The target was the Xre family antitoxin component of a toxin-antitoxin system from Bacillota.

Target sequence: MRLDLLNEKIKESGKTMVHLANAVGITREAFYKKLSGEFEFKLSEMNALVEDLRLTKEERDKIFFNEDSE

Starting nanobody, numbered sequentially along the chain: QVQLQESGGGLVQAGGSLRLSCAASGNISSIFLMGWYRQAPGKEREFVAAIFDDGYTFYADSVKGRFTISRDNAKNTVYLQMNSLKPEDTAVYYCASNGQLYWGQGTQVTVSS

Co-folded model of the target and the binder:
């Protein structure tokens, strides 16, 4: 997962972490922890981010479904 | 592209304090997250603390109230103030950035009883 690319999209959107956490359906604290890589996003949370941030299929795939890195 | 250098580790008695530093260089404009991890002998690396570029901080439960992460943007440096140290805090402490994309070399912290 490319958390750096996700963070870039979040900054470009101008949306707050509070807004995004609400859109995903989790607490702001949980959202920050997932952005840090400490916890993984669930598929439903990824889908909510793709929808809210209006990511293209290419952007979604590059961020969430790129080659695994341990 | 990003280099991280830890410093400030050492030997300290239980109950003491230590301040770690992590200086970032290279493509520092790309950094959105800085954090500290630690690894004790024979154990897996574990999360300690993180700070986002917007100032949000969070900590592992085991260090809450004792450790404080902070950042000096002018120096591109993140600090970990460690108070009330315990022998269980003995580990190599690693600085990491951008969701563990970049790592420092580590600095040893040893807390003696």
């Amino acid at each position: 997962m490319r958390l750096d690319l996700l963070n870039e999209k979040i900054k470009e959107s101008g949306k707050t972490m509070v807004h995004l956490a609400n859109a995903v359906g989790i607490t702001r604290e949980a959202f920050y922890k997932k952005l840090s890589g400490e916890f993984e996003f669930k598929l439903s949370e990824m889908n909510a981010l793709v929808e809210d941030l209006r990511l293209t299929k290419e952007e979604r795939d590059k961020i969430f479904f790129n080659e695994d890195s341990e | 592209q990003v280099q991280l250098q830890e410093s400030g580790g050492g030997l300290v008695q239980a109950g003491g304090s230590l301040r770690l530093s992590c200086a970032a260089s290279g493509n520092i404009s790309s950094i959105f997250l800085m954090g500290w991890y630690r690894q004790a002998p024979g154990k897996e690396r574990e999360f300690v603390a993180a700070i986002f570029d917007d100032g949000y901080t969070f900590y592992a439960d085991s260090v809450k109230g004792r450790f404080t992460i902070s950042r000096d943007n002018a120096k591109n440096t993140v600090y970990l103030q460690m108070n009330s140290l315990k022998p269980e805090d003995t580990a190599v402490y690693y600085c990491a950035s951008n969701g563990q994309l970049y790592w420092g070399q580590g600095t040893q912290v040893t807390v003696s009883s």

All structures and binding outcomes here are in silico predictions, based on a model's assessment of the interface rather than on measurement.

Step 1 applied Phe32Tyr + Gln100Leu to the starting design. The binder's Phe32, in CDR1, lay against target Leu3, Asp4 and Asn7, while Gln100, in CDR3, grazed target Gly37. The variant came out far behind in the prediction and was dropped. The model could not place it reliably, so neither the added hydroxyl nor the lost amide could be singled out.

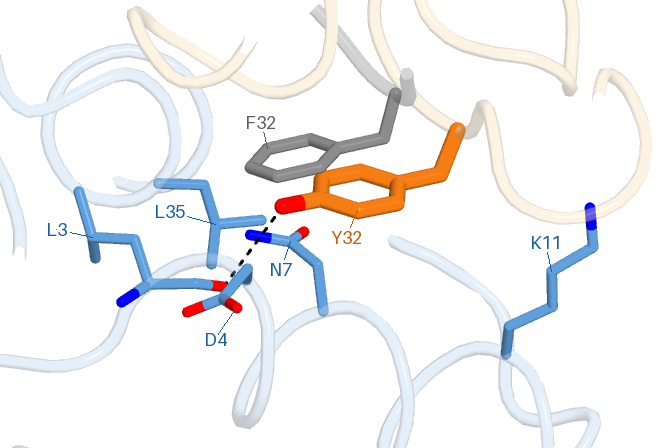
Phe32Tyr is shown with the old side chain in gray, the new one in orange, and target Leu3, Asp4, Asn7, Lys11 and Leu35 in blue. Dashes in these pictures mark polar contacts in a single prediction; the text counts only contacts that most of the models share.

Step 2 tried Asp54Pro + Gly99Leu. In CDR2, Asp54 rested on target Tyr32 and hydrogen-bonded to it; in CDR3, Gly99 brushed target Leu3 and Ser36. Predicted binding was greatly reduced, and the starting design remained the running best. No dependable pose emerged. Proline cannot reproduce aspartate's side-chain hydrogen bonding, and leucine needs more room than glycine, so either mutation could have been responsible.

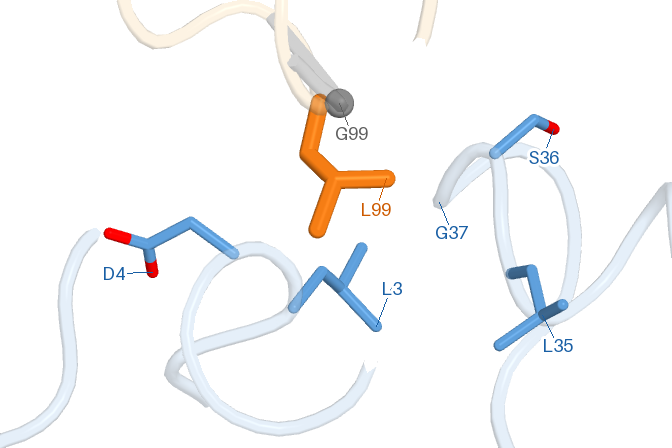
Gly99Leu is overlaid on the earlier design's pose, beside target Leu3, Asp4, Leu35, Ser36 and Gly37.

Step 3 introduced Leu33Tyr + Phe58Gly. Leu33 of CDR1 touched target Ser36, and Phe58 of CDR2 leaned on target Lys33 and Ser36. This pair came out ahead in the prediction and became the running best. The new tyrosine contacted target Asn7, Leu35 and Ser36, hydrogen-bonding to the backbones of the latter two, while the glycine made no lasting contact. The binder also shifted: its Phe32 left target Asp4 and reached Ile10 and Lys11, and its Ile31 backbone hydrogen-bonded to that lysine. Either the added ring or the removed one might have encouraged this new seating.

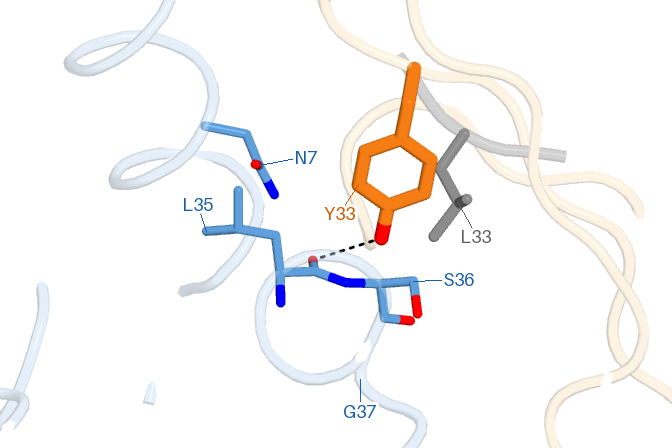
Leu33Tyr is shown with target Asn7, Leu35, Ser36 and Gly37.

Step 4 made Asp53Glu + Gln100Met on that design. Asp53 of CDR2 formed a salt bridge with target Lys11, and the binder's Gln100 now skimmed target Asp4. By the model, the variant was far less likely to bind, and it was discarded without a clear pose. Glutamate keeps the charge but is one carbon longer, which may have spoiled the bridge's geometry, although methionine could also have been at fault.

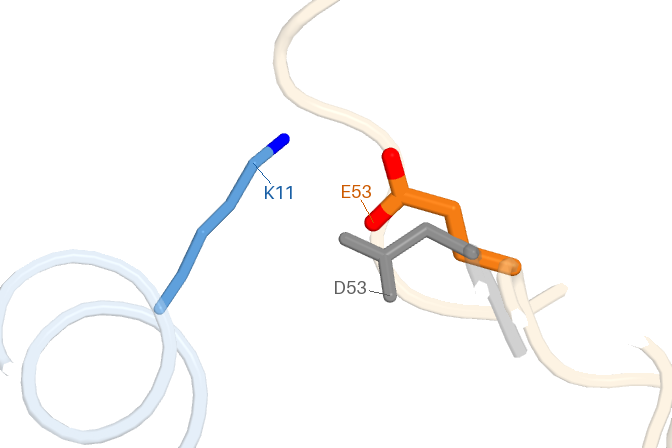
Asp53Glu is shown with target Lys11.

Step 5 combined Asp53Ser + Asn98Asp. The binder's Asp53 paired with target Lys11. Asn98, in CDR3, nestled against target Asp4 and Asn7, with a backbone-to-backbone hydrogen bond to the former and a hydrogen bond from its backbone to the latter. Predicted binding was sharply reduced, and the running best stood. Serine held no steady contact, the new aspartate only grazed its partners, and CDR1 lost hydrogen bonds to target Lys11 and Leu35. Some packing was gained elsewhere, but probably too little to offset losing a salt bridge and placing a negative charge beside target Asp4.

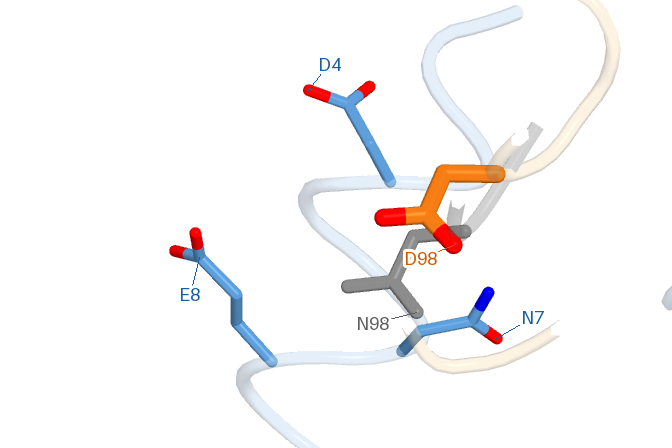
Asn98Asp is shown with target Asp4, Asn7 and Glu8.

Step 6 tested Phe32Val + Tyr56Leu. The binder's Phe32 sat among target Asn7, Ile10, Lys11 and Met17, and Tyr56 of CDR2 lay against target Tyr32. The pair fell far behind in the prediction and was not kept. Its placement was uncertain, but exchanging two aromatic rings for smaller side chains may have left too little packing surface.

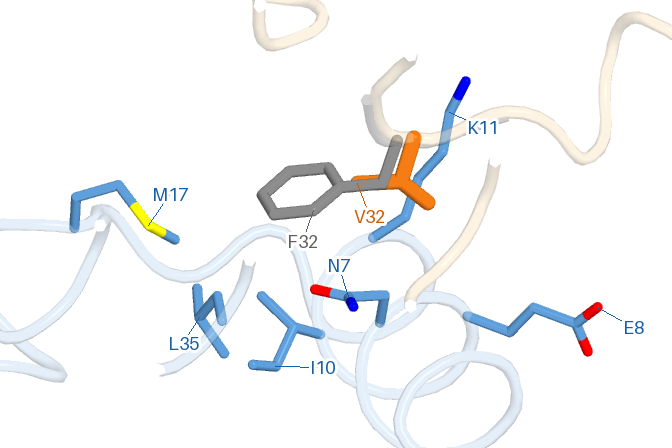
Phe32Val is overlaid on the earlier design's pose, among target Asn7, Glu8, Ile10, Lys11, Met17 and Leu35.

Step 7 was the single mutation Gln100Gly, at a CDR3 residue that made only glancing contact with target Asp4. The model judged the variant far less likely to bind, so glutamine stayed. No reliable pose was found, and so faint a contact did not explain the loss. The glutamine may instead have helped CDR3 hold its shape.

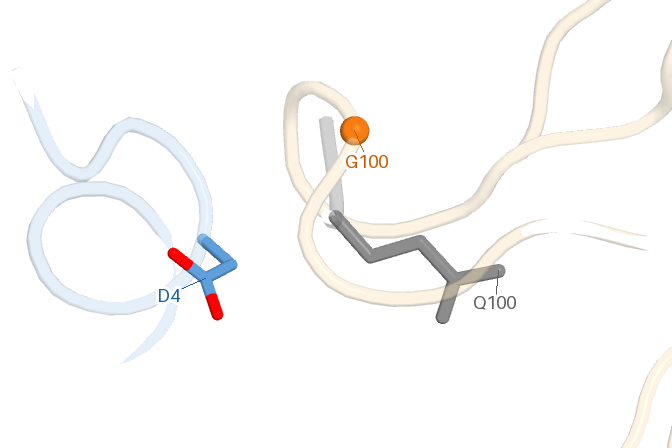
Gln100Gly is overlaid on the earlier design's pose, next to target Asp4.

Step 8, Leu101Ala, shortened the neighboring CDR3 residue, which rested against target Arg2. Predicted binding was greatly reduced, and leucine was retained. The variant had no settled pose. Leucine can cover the hydrocarbon stretch of an arginine side chain, and alanine was probably too short to do so or to support the loop in the same way.

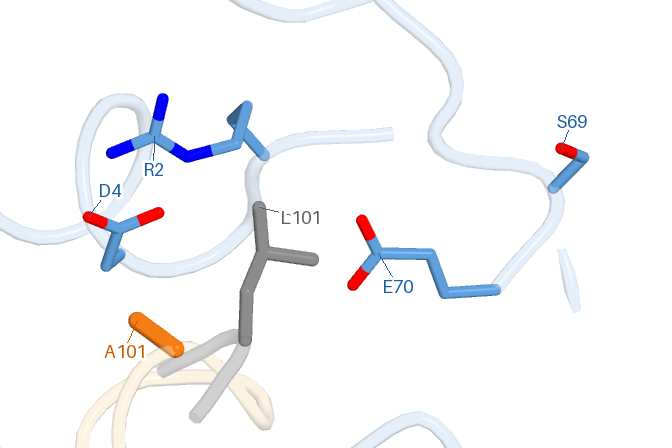
Leu101Ala is shown with target Arg2, Asp4, Ser69 and Glu70.

Step 9, Asp53His + Asn98Tyr, again replaced the CDR2 partner of target Lys11 and the CDR3 residue bonded to target Asp4 and Asn7. It came out far behind the running best in the prediction and was rejected. With no trustworthy pose, the cause was open: histidine lacks the negative charge that complements lysine, and tyrosine may have been too bulky for a close backbone approach.

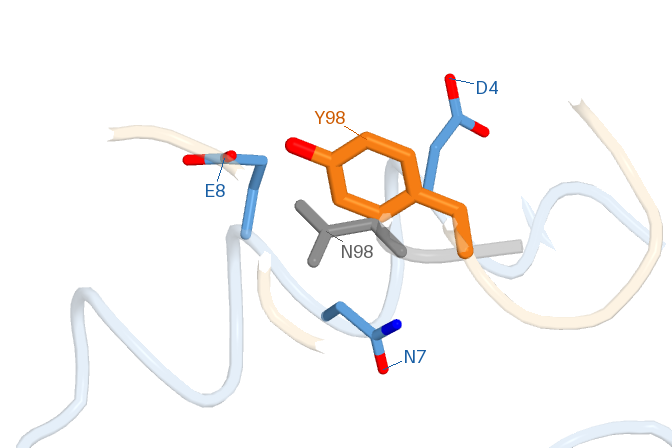
Asn98Tyr is shown with target Asp4, Asn7 and Glu8.

Step 10 made Phe32Glu alone, replacing the CDR1 ring that met target Asn7, Ile10, Lys11 and Met17. The variant was far less likely to bind, by the model, and was set aside. It could not be positioned with confidence. Although the target's lysine offered an opposite charge, its isoleucine and methionine probably made this patch too hydrophobic for a carboxylate.

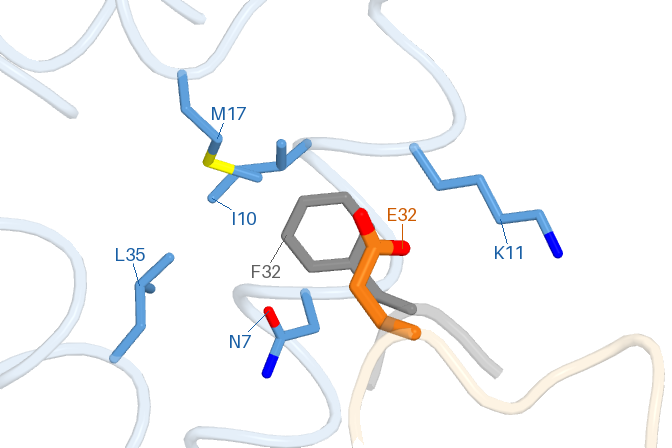
Phe32Glu is shown with target Asn7, Ile10, Lys11, Met17 and Leu35.

Step 11 tried Tyr33Ser. This CDR1 tyrosine lay across target Asn7, Leu35 and Ser36 and hydrogen-bonded to the target backbone. Predicted binding was much reduced, leaving the running best in place, and no clear pose remained. Serine also carries a hydroxyl, so the loss suggested that the position needed reach and packing surface.

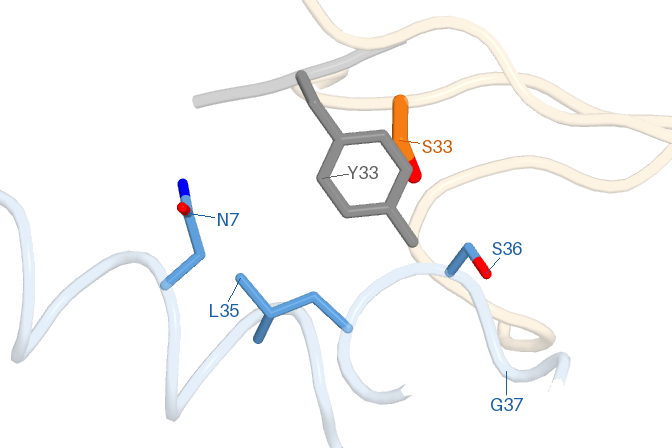
Tyr33Ser is shown with target Asn7, Leu35, Ser36 and Gly37.

Step 12 applied Asn98Ser to the CDR3 residue lying against target Asp4 and Asn7. The prediction put it far behind, and asparagine was kept. The model gave no dependable arrangement for the complex. Although the original hydrogen bonds used the binder's backbone, the asparagine side chain may have been what held that backbone in position.

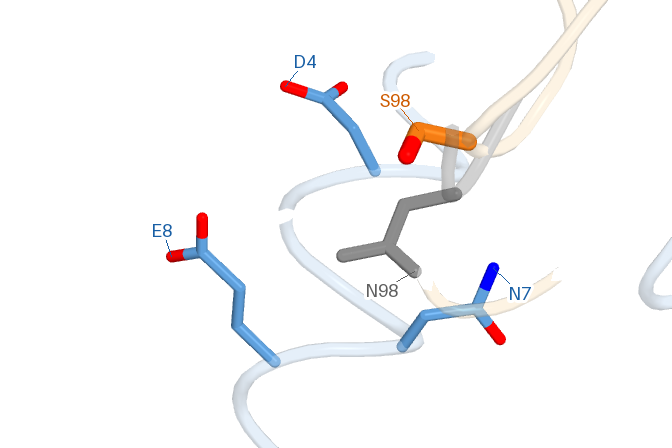
Asn98Ser is shown with target Asp4, Asn7 and Glu8.

Step 13 paired Tyr56Thr + Leu101Asp. Tyr56 of CDR2 contacted target Tyr32, and Leu101 of CDR3 contacted target Arg2. Predicted binding was heavily reduced, and neither mutation was carried forward. The pose was unresolved. Aspartate can pair with arginine, but like alanine in step 8 it removed hydrophobic bulk; the loss of the tyrosine ring may also have contributed.

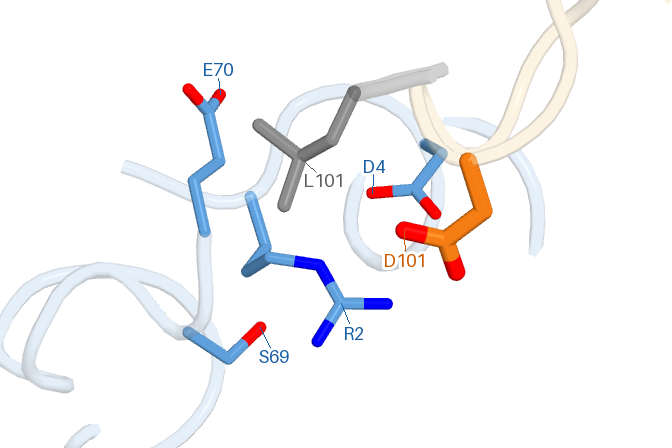
Leu101Asp is overlaid on the earlier design's pose, near target Arg2, Asp4, Ser69 and Glu70.

Step 14 placed Ser29Arg + Phe32Ile in CDR1. The serine's backbone hydrogen-bonded to target Lys11, and the phenylalanine covered target Asn7, Ile10, Lys11 and Met17. The variant came out behind in the prediction and was dropped. Isoleucine kept the same partners, whereas arginine only brushed the lysine and the hydrogen bond disappeared. Repulsion between the positive side chains was one possible cause, and a poorer fit of the β-branched isoleucine was another.

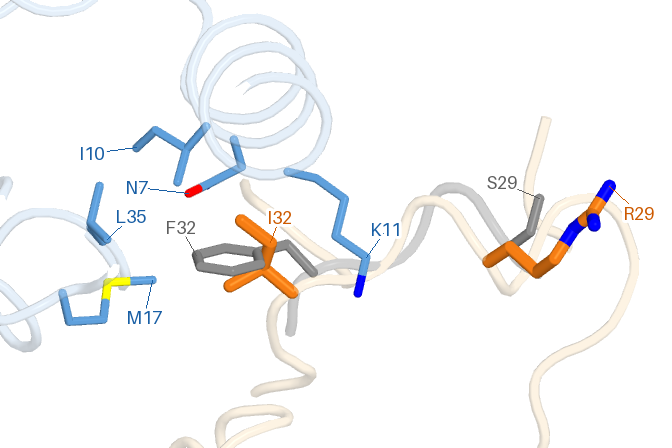
Ser29Arg + Phe32Ile is shown with target Asn7, Ile10, Lys11, Met17 and Leu35.

Step 15 tested Phe52Tyr + Gly99Asn. Phe52 of CDR2 pressed against target Tyr32 and Leu35, while Gly99 of CDR3 lightly touched target Leu3 and Asp4. By the model, binding became far less likely, so the running best held. No convincing pose was obtained. The extra hydroxyl may have been costly to bury, or CDR3 may have lacked room for a side chain at position 99, as was also possible in step 2.

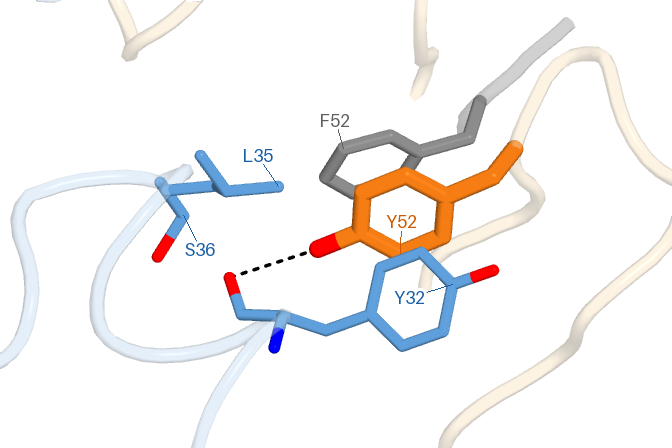
Phe52Tyr is shown with target Tyr32, Leu35 and Ser36.

Step 16, Phe32Leu + Tyr33Ile, replaced adjacent CDR1 rings. The phenylalanine contacted target Asn7, Ile10, Lys11 and Met17, and the tyrosine contacted target Asn7, Leu35 and Ser36. Predicted binding was greatly improved, and this became the running best. Leucine kept all the phenylalanine's partners, while isoleucine touched target Asn7 and Leu35. The tyrosine's hydrogen bonds were gone, as was the one from binder Ile31 to target Lys11, so the contacts alone did not explain the gain. Aliphatic side chains may have fitted more snugly against the target's helices, but neither mutation could be credited separately.

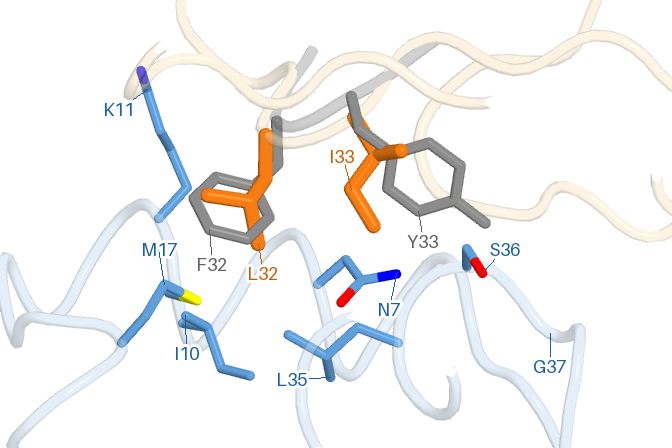
Phe32Leu + Tyr33Ile is shown with target Asn7, Ile10, Lys11, Met17, Leu35, Ser36 and Gly37.

Step 17 made Ile33Leu, exchanging the CDR1 isoleucine that touched target Asn7 and Leu35 for the residue originally there. It came out ahead in the prediction and took over as the running best. Leucine met target Asn7 and Ser36, and the binder's Phe52 also gained contact with that serine. Because the two side chains are isomers, the benefit probably came from shape, with leucine branching farther from the backbone.

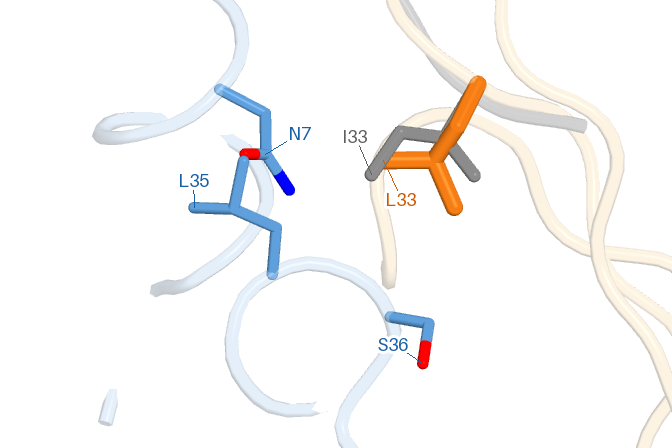
Ile33Leu is shown with target Asn7, Leu35 and Ser36.

Step 18 combined Leu33Ser + Asn98Leu. Leu33 of CDR1 lay against target Asn7 and Ser36, and Asn98 of CDR3 still hydrogen-bonded through its backbone to target Asp4 and Asn7. Predicted binding was greatly reduced, and the pair was discarded. Serine made no stable contact, and the new leucine touched target Leu3, Asn7 and Leu35 without those hydrogen bonds. Despite some new contacts elsewhere, binder Leu32 lost target Ile10 and framework Phe47 lost target Ser36. Both mutations plausibly hurt, given steps 11 and 12.

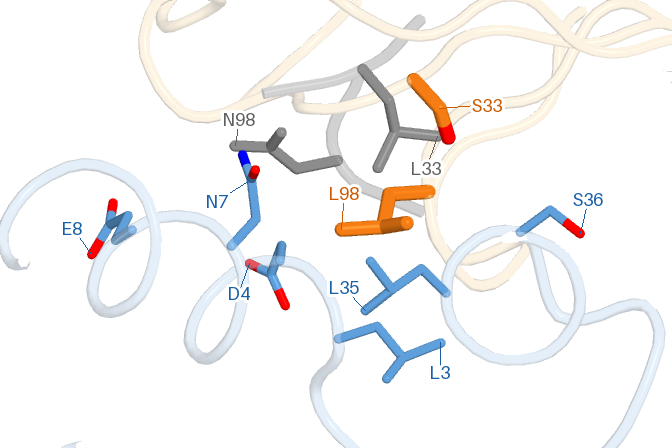
Leu33Ser + Asn98Leu is shown with target Leu3, Asp4, Asn7, Glu8, Leu35 and Ser36.

The overall best was the design from step 17, which had a confidently modelled interface and came out far ahead of the start in the prediction. With position 33 back at leucine, its net change was Phe32Leu + Phe58Gly.

Final sequence: QVQLQESGGGLVQAGGSLRLSCAASGNISSILLMGWYRQAPGKEREFVAAIFDDGYTGYADSVKGRFTISRDNAKNTVYLQMNSLKPEDTAVYYCASNGQLYWGQGTQVTVSS

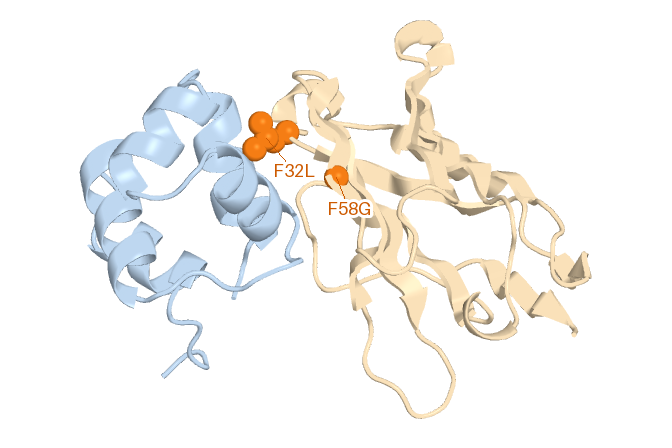
The final complex is shown with the target in pale blue, the binder in pale orange and the side chains that differ from the start as orange spheres.

Against this target, the predictions favored medium-sized hydrophobic side chains in CDR1: leucine at binder position 32 against target Asn7, Ile10, Lys11 and Met17, and leucine at 33 against target Asn7 and Ser36. In CDR2, the favored design had Phe52 against target Tyr32, Leu35 and Ser36, Asp53 bridging to target Lys11, Asp54 and Tyr56 engaging target Tyr32, and glycine at 58, although these positions were only ever mutated in pairs. In CDR3, the predictions favored Asn98 with its backbone bonded to target Asp4 and Asn7, along with Gln100 and Leu101, which mattered more than their sparse contacts suggested. Framework Tyr37 and Phe47 added contacts around target Ser36.

The clearest things to avoid, by the model, were glutamate at binder position 32, serine at 33 or 98, glycine at 100 and alanine at 101. Every pair that replaced the binder's Asp53 or Gly99 also fell far behind. Overall, the predictions favored keeping the salt bridge and CDR3 intact while adjusting the shape of the hydrophobic contacts, even at the cost of some hydrogen bonds from CDR1.